# Minibinder variants against a ChsH2 zinc ribbon protein

The target is a ChsH2 rubredoxin-like zinc ribbon domain-containing protein from Pseudomonadota.

Target sequence: MEKLFVQKCSNCNKFTFPKKYFCSECGNTEFEAISINEGKVEEISVIRHMLGQKDWKPRKIANIKTALGIYITAGIEDAAQVGDALYIYSDNGAPIGKLIEEK

Starting binder sequence: QNREFEEALRLAEEMLKDVKGAFSIRENVQEMKSDLKRAYGKLSDEELKEFIKVFYEQIKIYKKLRD

The predicted pose of the binder on its target:
């Protein structure tokens, strides 16, 4: 599992994800990559439709709030609920969250 | 080339219709529109190649969430 990176603008320090060519705040084009690995589920949604696939399996996704204040959309497991803490990583380029609570 | 940019943005907006309640995706599509406007008339051909590359990587990330 790969580390997930957000981008911090070198001019105004705004965080963005995914990587962009321009900073949305100031238009600067230079960024510093900052790794993140945790966040909390803020909102949950389902991707229901995939073009060209008849037997598409729904995927649960979440808007995840990180300690840096930036929100990230990631795929999550079915058991995850709003307010849950997640470990966040990159899986072949896709941001994924998994529950980190002990049972 | 400009048509390719507009087609990529159209695909991103179609993806937004498939994902309800995902506010960060919606915000990102709006920022991608702004980036397209900033790119027109301001970037060299060399810079445009890098812009296109970064633009499509954003779309690829959201497509991979469905895989």
């Amino acid at each position: 599992m790969e580390k997930l990176f957000v981008q911090k603008c070198s001019n105004c320090n705004k965080f963005t994800f995914p990587k962009k060519y321009f900073c949305s705040e100031c238009g600067n084009t230079e960024f510093e990559a900052i790794s993140i690995n945790e966040g909390k589920v803020e909102e949950i949604s389902v991707i229901r439709h995939m073009l060209g696939q008849k037997d598409w399996k729904p995927r649960k996704i979440a808007n995840i709030k990180t300690a840096l204040g930036i929100y990230i959309t990631a795929g999550i497991e079915d058991a995850a609920q709003v307010g849950d803490a997640l470990y966040i990583y990159s899986d072949n380029g896709a941001p994924i969250g998994k529950l980190i609570e002990e049972k | 080339q400009n048509r390719e940019f507009e087609e990529a943005l159209r695909l991103a907006e179609e993806m937004l219709k498939d994902v309800k309640g995902a506010f960060s995706i919606r915000e990102n599509v709006q920022e991608m529109k702004s980036d397209l406007k900033r790119a027109y008339g301001k970037l060299s051909d060399e810079e445009l190649k890098e812009f296109i590359k970064v633009f499509y990587e954003q779309i690829k990330i959201y497509k991979k969430l469905r895989d």

All structures and mutation effects described here come from computation, and none has been measured experimentally.

## 1. Position 43, L to F

Mutating L to F at position 43 lowers predicted affinity relative to the starting design, which remains the parent sequence. L43 sits in a binder loop and rests against target Y21. The variant cannot be placed reliably on the target, so its contacts are unknown, but a rigid ring may fit this spot less well than leucine.

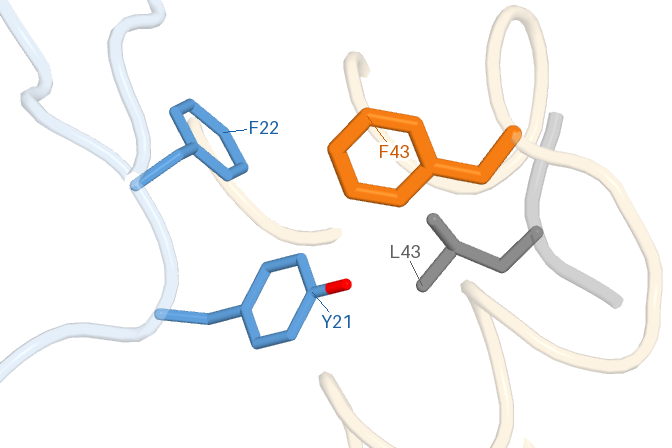
L to F at position 43 beside target Y21 and F22, with the old side chain gray, the new one orange and target residues blue. These views use one predicted model apiece and draw its polar contacts as dashes; the text counts only contacts that most of the models share.

## 2. Position 47, E to F

With E to F at position 47, the design scores far below the parent sequence. E47, in binder helix 3, only grazes target Y21, and the variant has no dependable bound model. So slight an original contact does not explain the size of the drop.

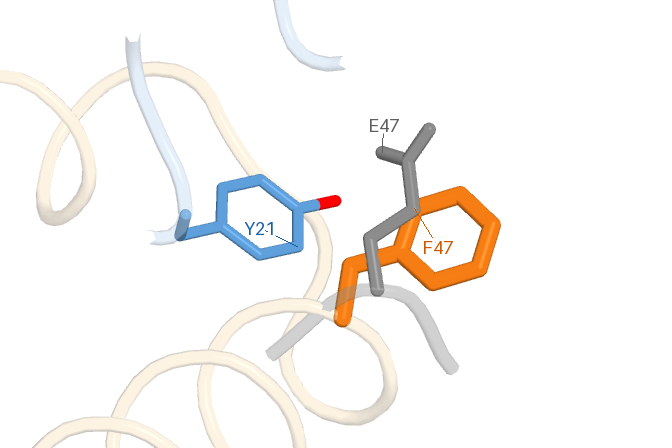
E to F at position 47 near target Y21, with the variant overlaid on the parent pose.

## 3. Position 58, Q to D

The predicted effect of Q to D at position 58 is strongly negative. Q58 extends from binder helix 3 to P18 in a target loop. The variant's placement is uncertain, though aspartate may be too short for this contact, and its charge could be costly to bury.

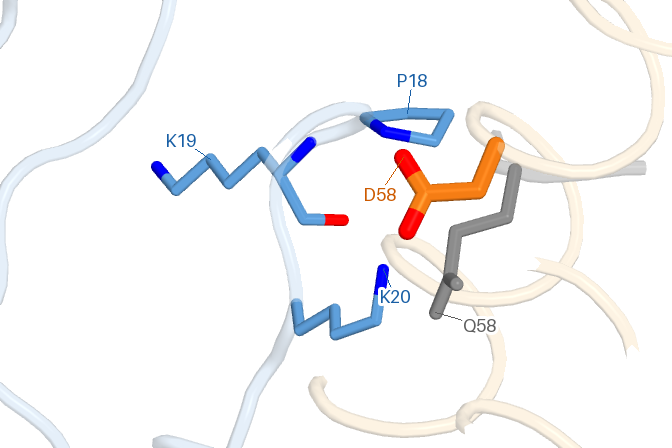
Q to D at position 58, overlaid on the parent pose, with target P18, K19 and K20.

## 4. Position 65, L to S

Changing L to S at position 65 gives a lower predicted affinity. L65, late in binder helix 3, covers the target strand residues T73, A74 and P95. No trustworthy pose emerges with serine, which is probably too small and polar to cover that patch.

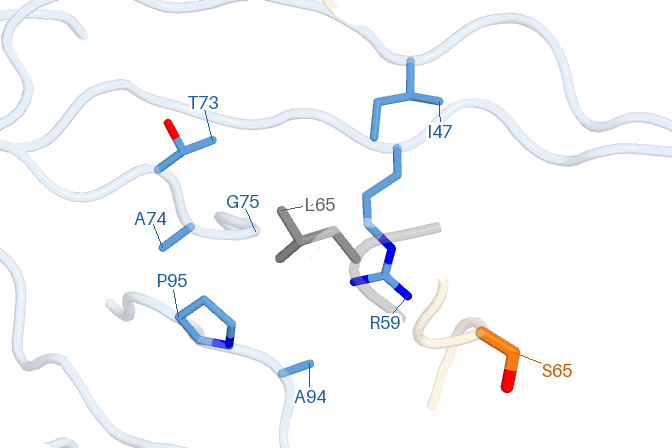
L to S at position 65, overlaid on the parent pose, with target residues including T73, A74 and P95.

## 5. Position 66, R to L

The mutation R to L at position 66 scores above the parent sequence and is carried forward. Both side chains reach target I47 from the end of binder helix 3. Since the partner is unchanged, the gain plausibly comes from matching a hydrophobic isoleucine with an uncharged, aliphatic neighbor.

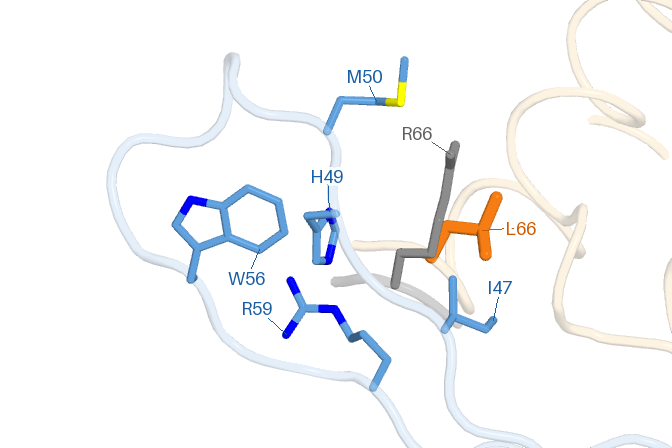
R to L at position 66 among target I47, H49, M50, W56 and R59.

## 6. Position 25, I to A

Predicted affinity is higher after I to A at position 25, so this mutation joins L66 in the parent sequence. In binder helix 2, I25 lies against target I61 and T73. Alanine gives up I61 but keeps T73 and hydrogen bonds to it through the binder backbone. Nearby, binder F23 now meets target N63, and binder S24 meets target Y71 and I72. The smaller side chain seems to let the helix settle closer to the target strands.

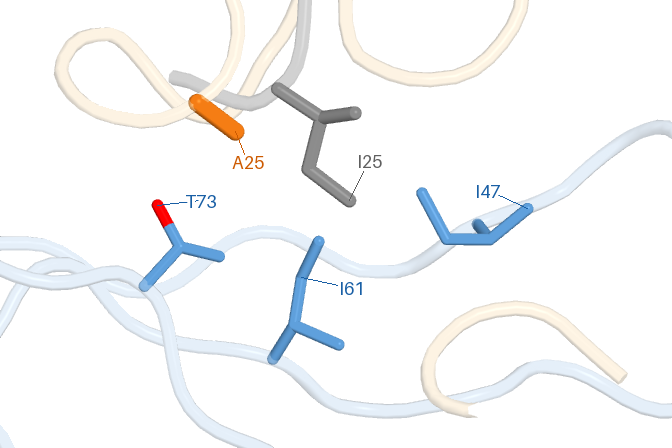
I to A at position 25 with target I47, I61 and T73.

## 7. Position 67, D to Q

D to Q at position 67 leaves predicted affinity essentially unchanged, and the mutation is not kept. The binder's terminal aspartate brushes target R59, while glutamine makes similarly faint contact with target M50, Q53 and R59. Neither appears to contribute much.

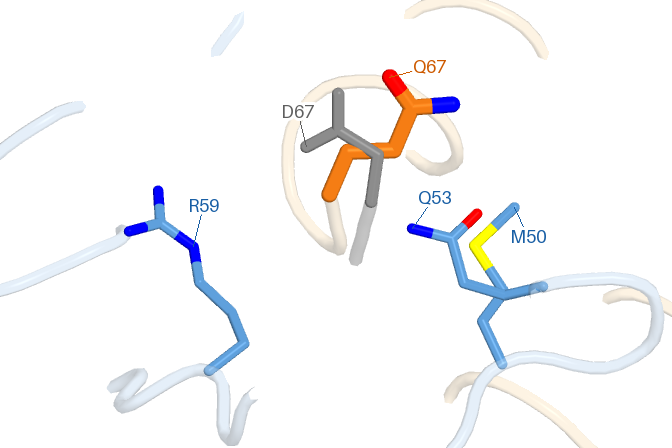
D to Q at position 67 near target M50, Q53 and R59.

## 8. Position 43, L to V

This step changes L to V at position 43, with a large negative predicted effect. Leucine reaches target Y21, whereas valine holds no consistent contact. Binder helix 2 suffers too: N28 and E31 lose their hydrogen bonds to target K20 and S24, respectively, and binder R38 leaves target F22. With phenylalanine also unfavorable, the site seems to prefer leucine's particular length and shape.

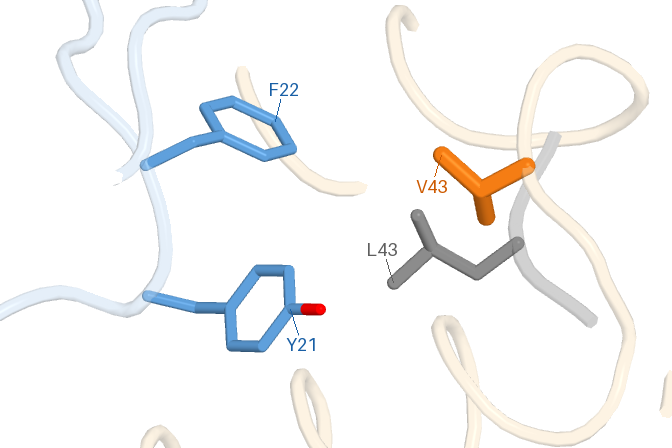
L to V at position 43 beside target Y21 and F22.

## 9. Position 35, D to L

A design carrying D to L at position 35 scores far below the parent sequence. D35, in binder helix 2, forms a salt bridge with target K20, hydrogen bonds to target S24 and lies against target F22. Leucine touches all three but cannot make the polar bonds. The salt bridge from binder E31 to target K20 and the contact from binder L43 to target Y21 also disappear. New contacts from binder Q58 to target K19 and K20 apparently cannot make up for the disrupted polar network.

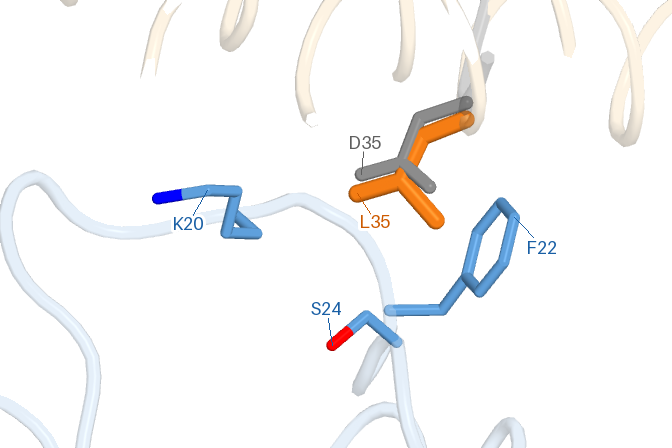
D to L at position 35 with target K20, F22 and S24.

## 10. Position 62, Y to K

Predicted affinity is much lower with Y to K at position 62. Y62 in binder helix 3 leans on target P18, and aromatic rings generally pair well with proline. The lysine variant has no reliable placement, possibly because a flexible, charged chain cannot replace that flat surface.

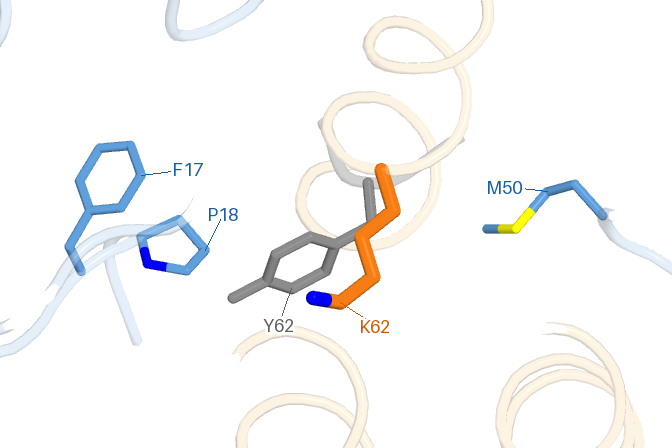
Y to K at position 62 near target F17, P18 and M50.

## 11. Position 66, L to K

For L to K at position 66, the predicted effect is strongly negative. Lysine still touches target I47 and adds target W56, and binder E31 gains packing against target K20. However, binder E31 and D35 lose salt bridges to target K14 and K20, respectively, and binder S24 parts from target I72. Both arginine and lysine rank below leucine here, suggesting that a positive charge is unwelcome beside target I47.

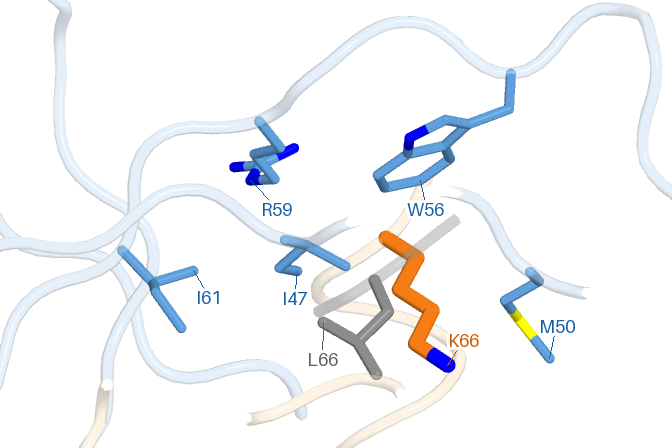
L to K at position 66 among target I47, M50, W56, R59 and I61.

## 12. Position 23, F to K

Mutating F to K at position 23 raises predicted affinity, and the variant becomes the parent sequence. F23, at the start of binder helix 2, rests on target N63 and Y71, while lysine only skims target E43 and N63. The contacts alone do not explain the gain. Lysine may better suit a polar edge near the acidic E43, although no salt bridge is modelled.

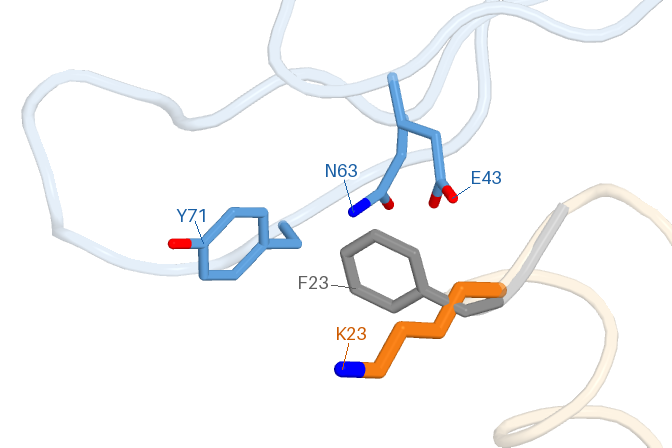
F to K at position 23 with target E43, N63 and Y71.

## 13. Position 51, F to A

F to A at position 51 scores below the parent sequence. From binder helix 3, F51 spans target Y21 and F22, but alanine reaches only Y21. Elsewhere, binder V19 and A22 pick up target I47, while binder S24 trades its hydrogen bond to target N63 for packing and leaves target Y71 and I72. Losing the ring that meets both target aromatics is a likely cause of the decline.

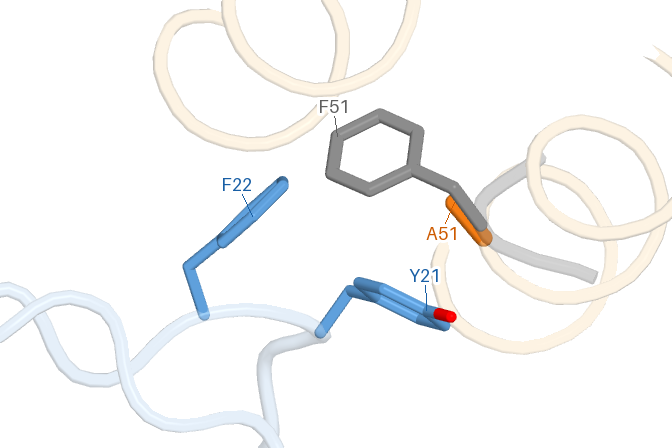
F to A at position 51 beside target Y21 and F22.

## 14. Position 65, L to R

After L to R at position 65, predicted affinity is far lower. Leucine sits on target T73, A74 and P95, and the arginine variant yields no convincing bound arrangement. Together with the serine result, this suggests that the patch needs a medium-sized nonpolar side chain.

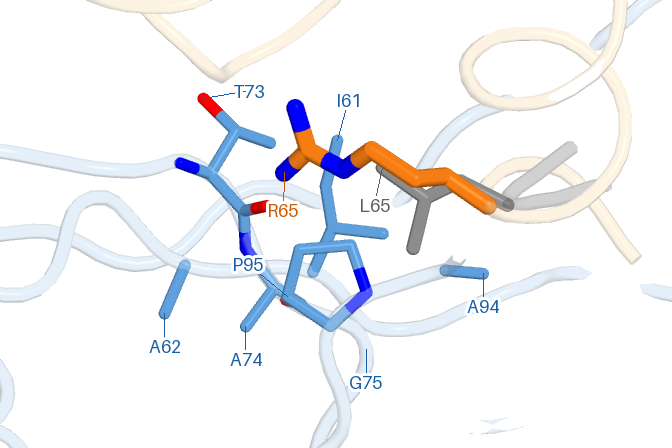
L to R at position 65, overlaid on the parent pose, with target residues including T73, A74 and P95.

## 15. Position 58, Q to H

Changing Q to H at position 58 puts the design far below the parent sequence. Histidine retains target P18, adds target K19 and K20, and hydrogen bonds to the K19 backbone. Yet binder S24 loses its contact with target I72 and its hydrogen bond to the target T73 backbone, and binder N28 loses its bond to target K20. The ring may gain local contacts at the expense of helix 2 seating. Given the aspartate result, glutamine's reach and flexibility probably matter.

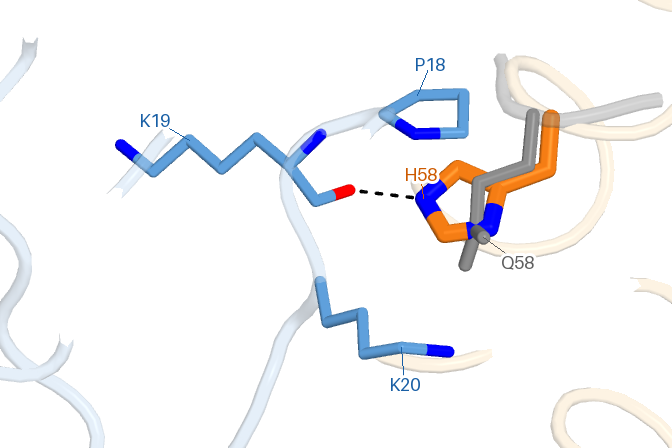
Q to H at position 58 with target P18, K19 and K20.

## 16. Position 39, A to L

The mutation A to L at position 39 has a large negative predicted effect. A39 in binder helix 2 hardly reaches target F22, whereas leucine presses against it. Binder V19, K20 and G21 gain contacts with target I47, S45 and N63, respectively. Meanwhile, binder S24 and N28 lose hydrogen bonds to target N63 and K20, and binder L43 leaves target Y21. The added bulk appears to shift the binder into a less favorable position.

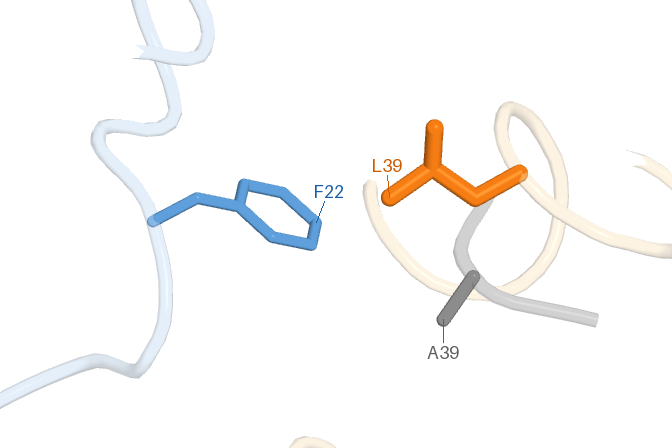
A to L at position 39 beside target F22, with the parent binder overlaid on the new pose.

## Best design

The best design combines R to L at position 66, I to A at position 25 and F to K at position 23. It scores far above the starting design, and its interface is predicted with confidence.

Final binder sequence: QNREFEEALRLAEEMLKDVKGAKSARENVQEMKSDLKRAYGKLSDEELKEFIKVFYEQIKIYKKLLD

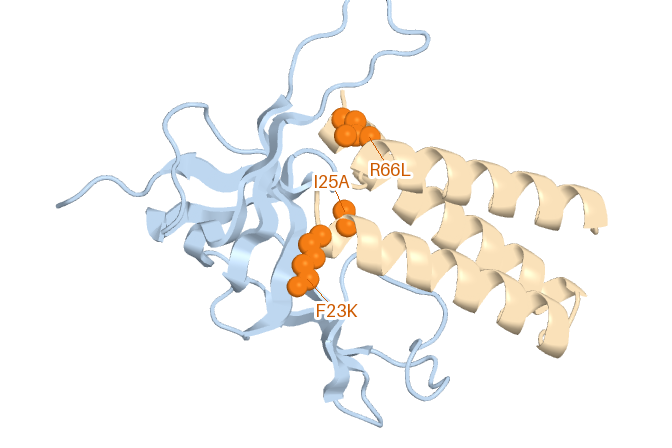
The final complex, with the target pale blue, the binder pale orange and side chains that differ from the start as orange spheres.

## What this target wants from a binder

Along the target strands, the predictions favor leucines at binder positions 65 and 66, covering target T73, A74, P95 and I47. They also favor a small residue at binder position 25, where alanine and the neighboring S24 supply hydrogen bonds to target T73 and N63. At binder position 23, lysine is preferred to phenylalanine.

Around the target loop from P18 to S24, the predictions favor mixed chemistry. Binder Y62 and Q58 offer an aromatic ring and a neutral amide to target P18. Binder F51 and L43 provide hydrophobic surface for the target Y21 and F22 pair. The acidic binder residues E31 and D35 bond to target K20 and S24.

On the binder, the predictions argue against positive charge at 62, 65 or 66, serine at 65, leucine at 35, alanine at 51, added bulk at 39 and phenylalanine at 47. L43 and Q58 outrank both replacements tried at each site. Extra contacts at one position are a poor guide to predicted affinity when polar bonds elsewhere are lost.